# Minibinder replacements against a bacterial AB hydrolase-1 domain-containing protein

Target, possibly one domain of the full protein: MKNLFFLLAFLVSTVSLAQSRTPRTFLLVHGAWSGGWDYAKVDALLTAKGDKVYRPTLTGLGERVHLSNANVNLSTYISDIVNVIRFEDLHNVILVGHSYGGMVIAGVAEQVPDRIRQLVYLDAMVPNDGESARDVCGPIWDA

Starting binder, 66 residues: MEITIIFINIAGGTVQKRKAKSGKGFKAPTQSDEKNAPPLTEDSELDDDDISLEELQILIDFAESQ

A model of the two together, with the target as the first chain:
């Protein structure tokens, strides 16, 4: 009975310490001449801090170049990332886009905004508000 | 430092947009004209659910190495 009490007190203490930091989920989207490989060091550093990291390579790019064809486009890349979020059941995602990856993460945020905590445009292309509003969100301007 | 960083907070319907300084014409004027600098919100800190400054520095270092 006394040994069970000490064991329970030890377990409570360890749980409290383990809950001092909430792991974040990073989804890293590479640019046009790149692949998930370019994020390998970033992955290691963030993982060492206890975070979860996803760094998929977009269809037809990087080590997936064998999948390239005339039908692969921005909608394909957006679907690549949306599918990672859906099939891994990710929430509170910090979605990072570098260079061309900015166009991709903007489209992802339009489709699954409830999964995304923060967008980070990292020296990246950003869709113009006028383009976005005219192409996708005309009714927003009517309000 | 020749990169531009933009943060947009989406969760909860709150949108915070900030730019980190870079050499791409967004360098903060130190001696010329400070009233051209866009104002940052007082609450520019990242909360516990947002990217931390250490994590952000990791991303900045990556972008500068490209």
């Amino acid at each position: 009975m006394k040994n069970l009490f000490f064991l329970l007190a030890f377990l409570v203490s360890t749980v409290s310490l383990a809950q001092s930091r909430t792991p974040r989920t990073f989804l890293l989207v590479h640019g046009a001449w790149s692949g998930g490989w370019d994020y390998a060091k970033v992955d290691a550093l963030l993982t060492a801090k206890g975070d979860k990291v996803y760094r998929p390579t977009l269809t037809g790019l990087g080590e997936r170049v064998h999948l390239s064809n005339a039908n692969v486009n921005l909608s394909t890349y957006i679907s690549d990332i949306v599918n990672v979020i859906r099939f891994e059941d990710l929430h509170n995602v910090i979605l990072v886009g570098h260079s061309y990856g900015g166009m991709v993460i903007a489209g992802v945020a339009e489709q699954v905004p409830d999964r995304i905590r923060q967008l980070v445009y990292l020296d990246a292309m950003v869709p113009n508000d006028g383009e976005s509003a005219r192409d996708v969100c005309g009714p927003i301007w009517d309000a | 430092m020749e990169i531009t960083i933009i943060f947009i907070n989406i969760a909860g319907g709150t949108v915070q947009k900030r730019k980190a300084k870079s050499g791409k014409g967004f360098k903060a004027p130190t001696q010329s004209d400070e009233k051209n600098a866009p104002p940052l919100t007082e609450d520019s800190e990242l909360d516990d659910d947002d990217i931390s400054l250490e994590e952000l520095q990791i991303l900045i270092d990556f972008a500068e190495s490209q």

The binder's first strand paired with the target strand running from Q118 to L122. Its second helix lay against target V42, L45, L46, V96 and L122, with acidic binder residues meeting target R24, K49 and R117 nearby.

All structures and binding outcomes here were computed, not measured. Each trial was compared with the parent sequence, meaning the best design up to that point.

## Trial 1: I8R and E55M

Binder I8 made a backbone hydrogen bond with target L119 and rested on Y121. Binder E55 formed a salt bridge with target R24 and touched F26, L46 and K49. Predicted binding was reduced, and no reliable pose emerged. Arginine may have disrupted a hydrophobic stretch of the strand, and methionine cannot form a salt bridge, but the effects were not separated.

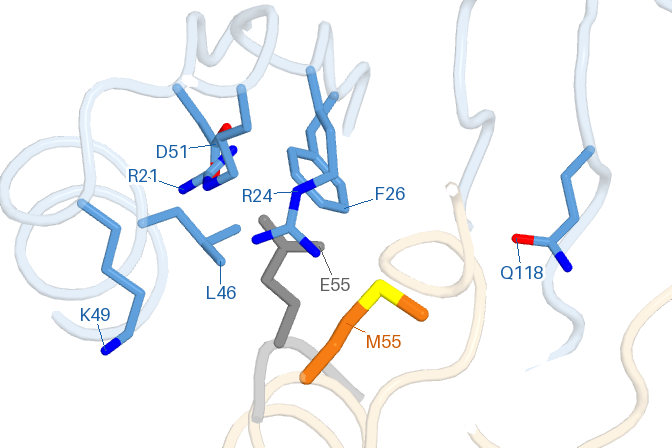
E55M near target R24, F26, L46 and K49, with the old side chain gray, the new one orange and target residues blue. Throughout, dashed lines are the polar contacts of just the one model drawn; only those that persist from model to model count as bonds in the text.

## Trial 2: I10M and E55Y

Binder I10 lay against target P113, I116 and L119, while binder E55 paired with target R24, close to the like-charged D51. Predicted binding was unchanged, and the parent sequence stayed. Methionine kept the old contacts. Tyrosine met target F26 and I94 and hydrogen-bonded to Q118, perhaps offsetting the salt bridges lost to R24 and R117.

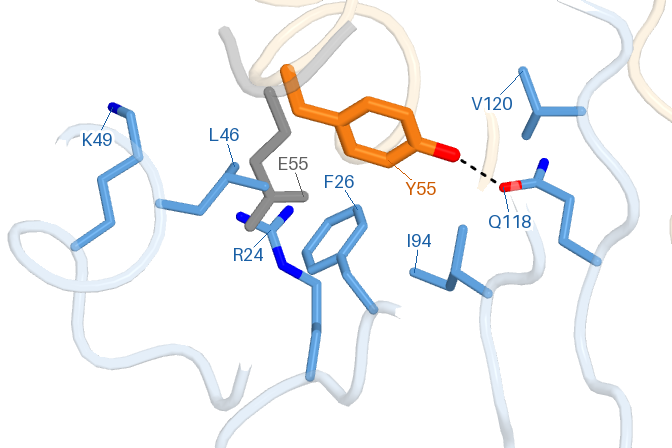
E55Y with target R24, F26, I94 and Q118.

## Trial 3: I6M and E54R

Binder I6 leaned on target Y121 and paired with its backbone, and binder E54 formed a salt bridge with target K49. Predicted affinity decreased, with no dependable pose to inspect. Arginine could repel K49, and methionine favors strands less than isoleucine does, so either might have contributed.

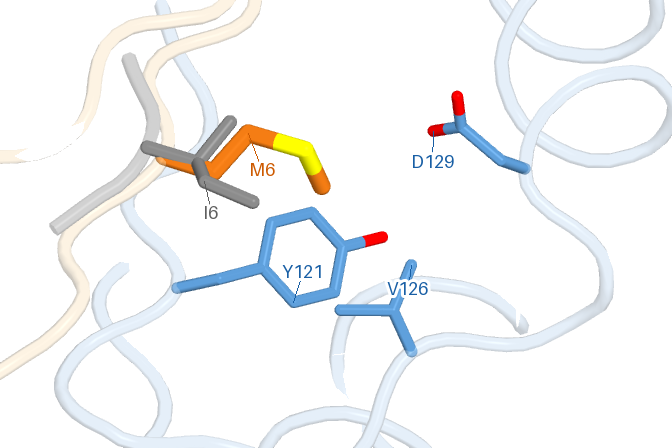
I6M with target Y121, V126 and D129.

## Trial 4: D48E and F62W

The backbone of binder D48 hydrogen-bonded to target R24, and binder F62 sat among target D38, Y39, V42 and H98. The modelled interface improved, and this design became the parent sequence.

E48 kept the backbone bond. W62 retained the old contacts, reached target L122 and hydrogen-bonded to the D38 backbone, which phenylalanine's ring cannot do. The pose also shifted: binder I3 left target D123 for P113, I116 and Q118, at the opposite end of the target strand. The gain could not be assigned to either replacement alone.

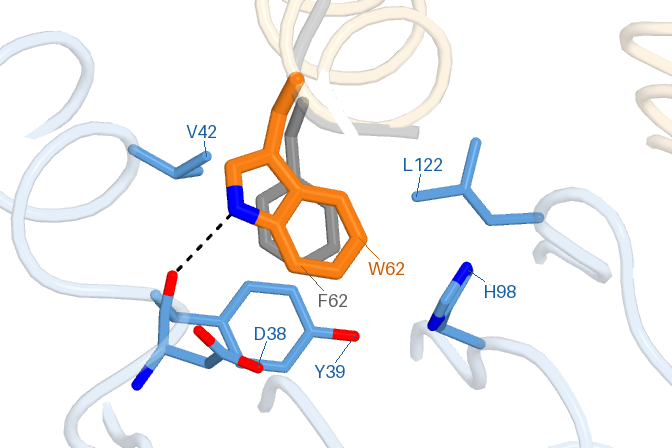
F62W among target D38, Y39, V42, H98 and L122.

## Trial 5: Q31I

Binder Q31, in the first helix, had no lasting contact with the target. Predicted affinity increased greatly, and Q31I was carried forward into the parent sequence.

Isoleucine settled against target V126 and N128, and its backbone hydrogen-bonded to P127 and D129. The pose moved again, bringing binder S22 and F26 to target P113 and binder A28 to target A106. A hydrophobic side chain beside V126 probably anchored this stretch of the binder, extending the interface.

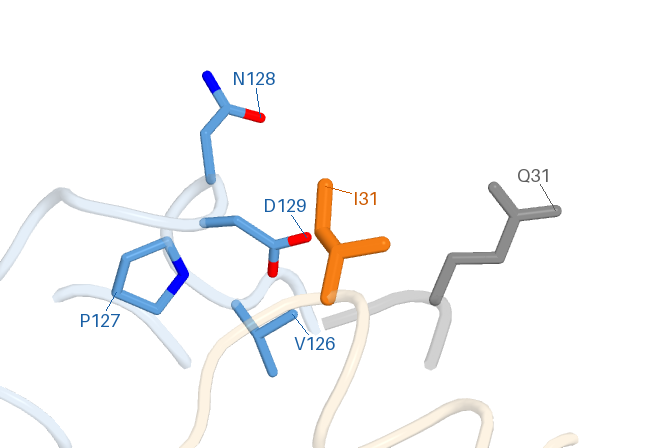
Q31I with target V126, P127, N128 and D129, the old binder laid onto the new pose.

## Trial 6: P29D and I51V

Binder P29 rested on target Y121, and binder I51 touched target F26 and Q118. The modelled interface deteriorated sharply, so both replacements were dropped. V51 still reached target F26, but D29 found no stable partner, and binder S22 and A28 lost contacts as the pose shifted. Exchanging a rigid, nonpolar proline for a charge seemed the likelier cause, although it was not tested alone.

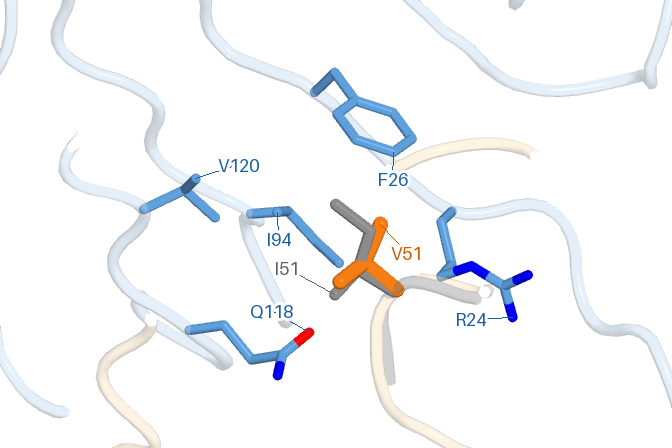
I51V with target F26, I94 and Q118.

## Trial 7: G12A and D50E

Binder G12 had no regular target contact, while binder D50 formed a salt bridge with target R117 and touched R24 and Q118. Predicted affinity held level, and neither replacement was kept. A12 made no steady contact either. E50 preserved the bridge and binder D49 gained one to R117, suggesting that either acid length suited position 50.

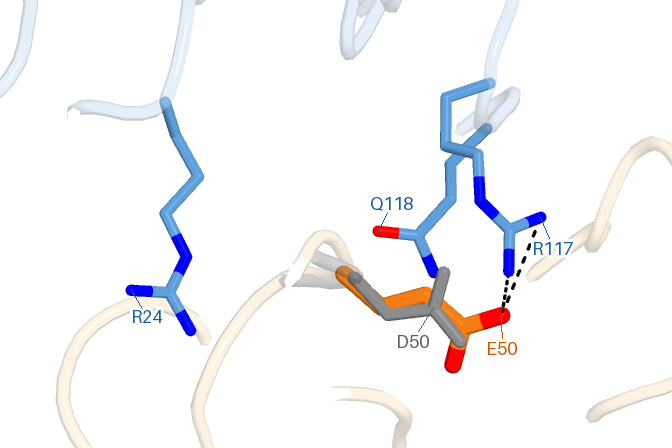
D50E with target R24, R117 and Q118.

## Trial 8: E64N

Binder E64, near the end of the second helix, did not consistently touch the target. Predicted binding was unchanged, leaving the parent sequence in place. Asparagine was equally uninvolved, so the charge probably mattered little. The backbone bond from binder I31 to target D129 disappeared without evident cost.

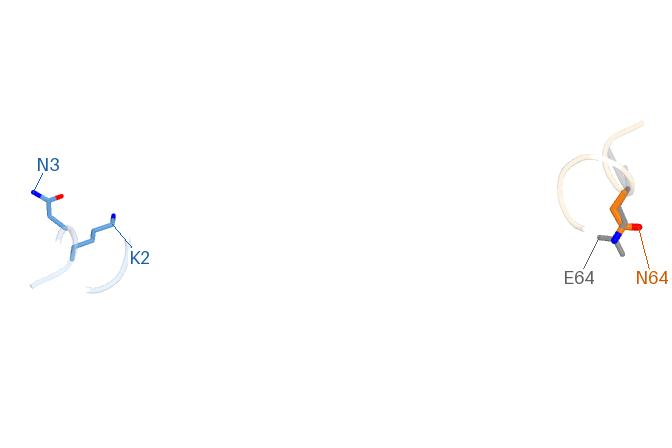
E64N with target K2 and N3.

## Trial 9: T30S

Binder T30 lay against target N128 and D129 and hydrogen-bonded to D129. Predicted binding was reduced, and threonine was retained. Serine only grazed target P127, N128 and D129. It keeps the hydroxyl but lacks threonine's methyl group, which may have helped hold the side chain against this loop.

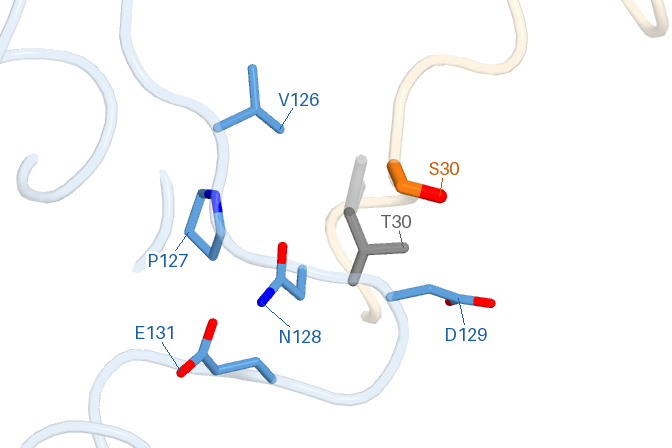
T30S with target P127, N128 and D129.

## Trial 10: E54D and E64A

Binder E54 touched target K49 and formed a salt bridge with it, whereas binder E64 had no steady partner. The modelled interface was much the same, and the parent sequence stood. The shorter aspartate still bridged to K49, which apparently sufficed, and A64 remained out of contact.

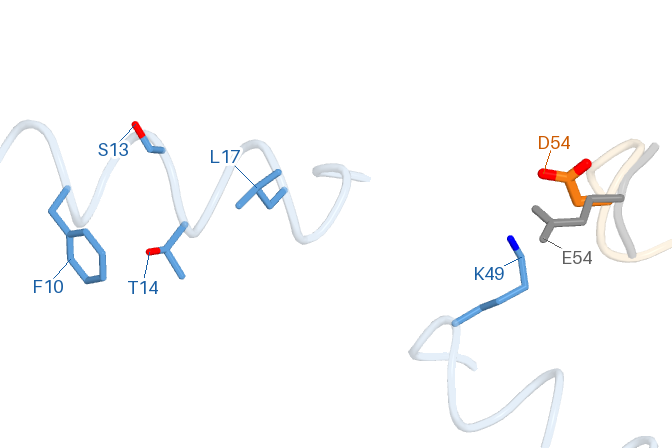
E54D with target T14, L17 and K49.

## Trial 11: I6S

Binder I6 made backbone hydrogen bonds with target L119 and Y121. Predicted affinity decreased steeply, and the replacement was discarded. Serine kept those bonds and touched target V120, so the local contacts did not explain the drop. Losing a branched hydrophobic residue may have loosened the binder's strand or core, since binder F26 lost target L119 and binder I31 lost target N128.

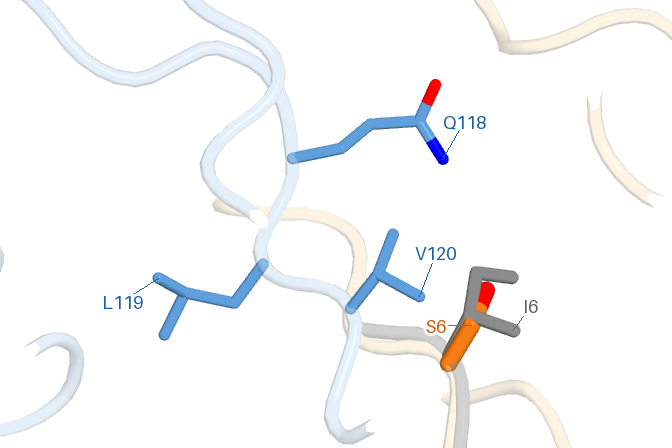
I6S with target Q118, L119 and V120.

## Trial 12: E54K

This replacement reversed the charge of binder E54, the salt-bridge partner of target K49. The modelled interface deteriorated, and glutamate stayed. K54 made no persistent contact, while binder E55 gained a bridge to target K49 but lost target R21 and F26. A preference for negative charge here would also fit the E54D and E54R trials.

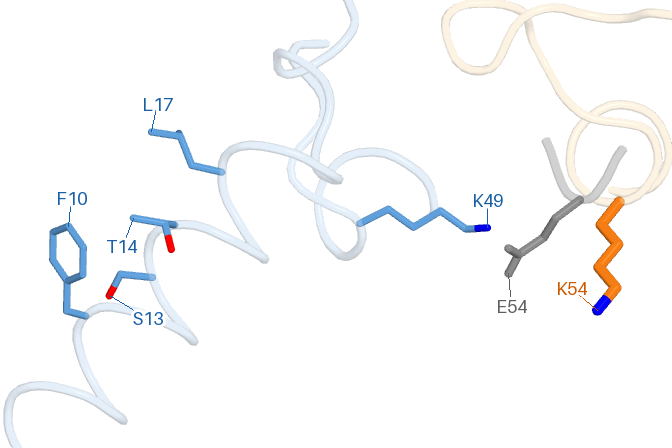
E54K with target T14, L17 and K49.

## Trial 13: E2P

Binder E2, at the start of the first strand, only brushed target R117. Predicted binding was unchanged, and proline was not adopted. It brushed R117 just as lightly, and the position was probably too peripheral for its backbone restrictions to matter.

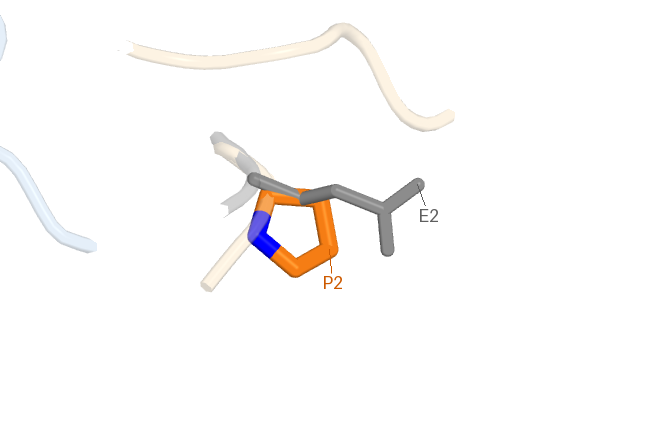
E2P, with no target residue close enough to be drawn.

## Trial 14: W62F

Binder W62 contacted target D38, Y39, V42, H98 and L122 and hydrogen-bonded to the D38 backbone. With phenylalanine restored, predicted affinity was about the same, and the parent sequence kept tryptophan. F62 touched the same residues without the hydrogen bond. In this background aromatic packing seemed sufficient, which cautioned against crediting that bond for the gain in trial 4.

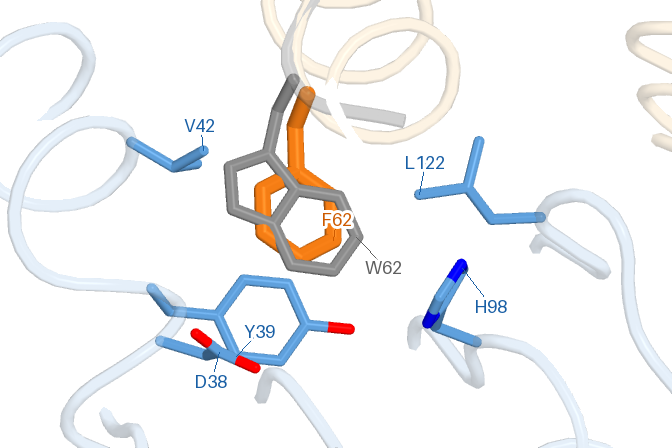
W62F among target D38, Y39, V42, H98 and L122.

## Trial 15: L59Y

Binder L59, in the second helix, nestled against target V96 and L122. Predicted binding was greatly reduced, so leucine remained. Tyrosine kept L122 but traded V96 for V42, and the pose shifted, pulling binder F26 off target E110 and P113. The rigid ring and its hydroxyl were probably too bulky and polar for this hydrophobic spot.

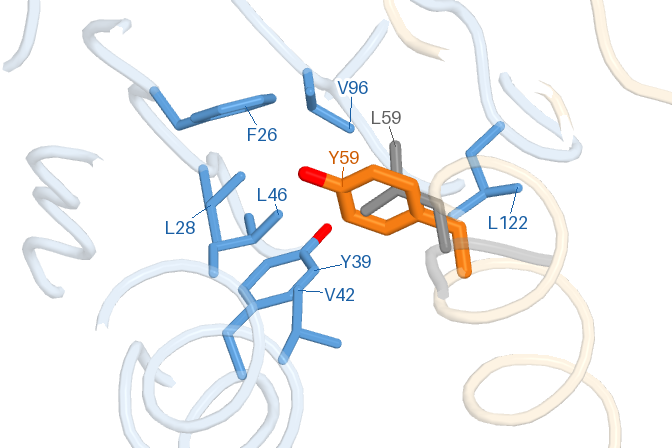
L59Y with target V42, V96 and L122.

## Trial 16: T30V and E54D

Binder T30 hydrogen-bonded to target D129 and touched N128, while binder E54 paired with target K49. The modelled interface deteriorated severely, and neither replacement was kept. D54 held its bridge, but V30 had no stable contact, and binder S22 and A28 lost contacts too. Since E54D was tolerated in trial 10, valine's lack of a hydroxyl was the likelier cause. Together with T30S, this suggested that position 30 needed both threonine's hydroxyl and its branched shape.

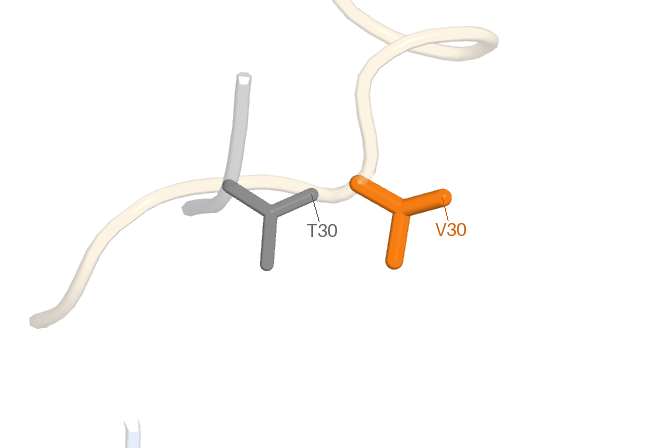
T30V, with the old binder laid onto the new pose and no target residue close enough to be drawn.

## The best design and what the predictions favored

The best design came from trial 5 and carried Q31I, D48E and F62W. Its modelled interface was confident and greatly improved over the start.

Best sequence: MEITIIFINIAGGTVQKRKAKSGKGFKAPTISDEKNAPPLTEDSELDEDDISLEELQILIDWAESQ

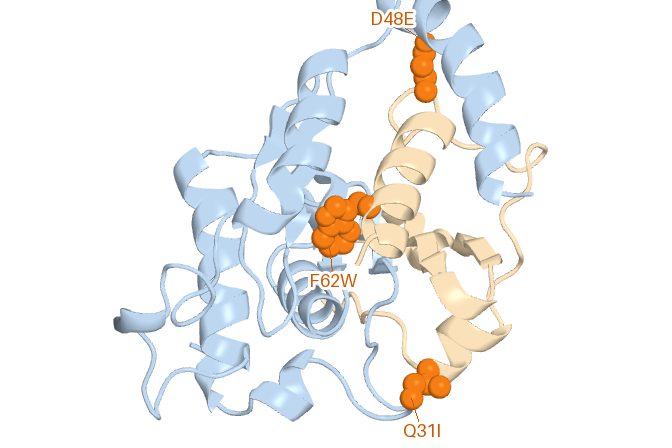
The whole final complex, with the target pale blue, the binder pale orange and side chains that differ from the start as orange spheres.

The predictions favored a binder strand paired along target R117 to D123, with a branched hydrophobic residue at binder position 6. They also favored gripping the target loop from V126 to D129 with binder T30 and I31, probably supported by binder P29 on target Y121. The second helix was best served by leucine at 59 against target V96 and L122, and it accepted either tryptophan or phenylalanine at 62. Acids of either length suited binder positions 50 and 54, facing target R117 and K49, while positions 2, 12 and 64 tolerated the changes tried.

The replacements to avoid, by these predictions, were serine at binder position 6, serine and probably valine at 30, a positive charge at 54 and tyrosine at 59. Charges at 8 and 29 were also suspect, though each was tried only alongside another replacement.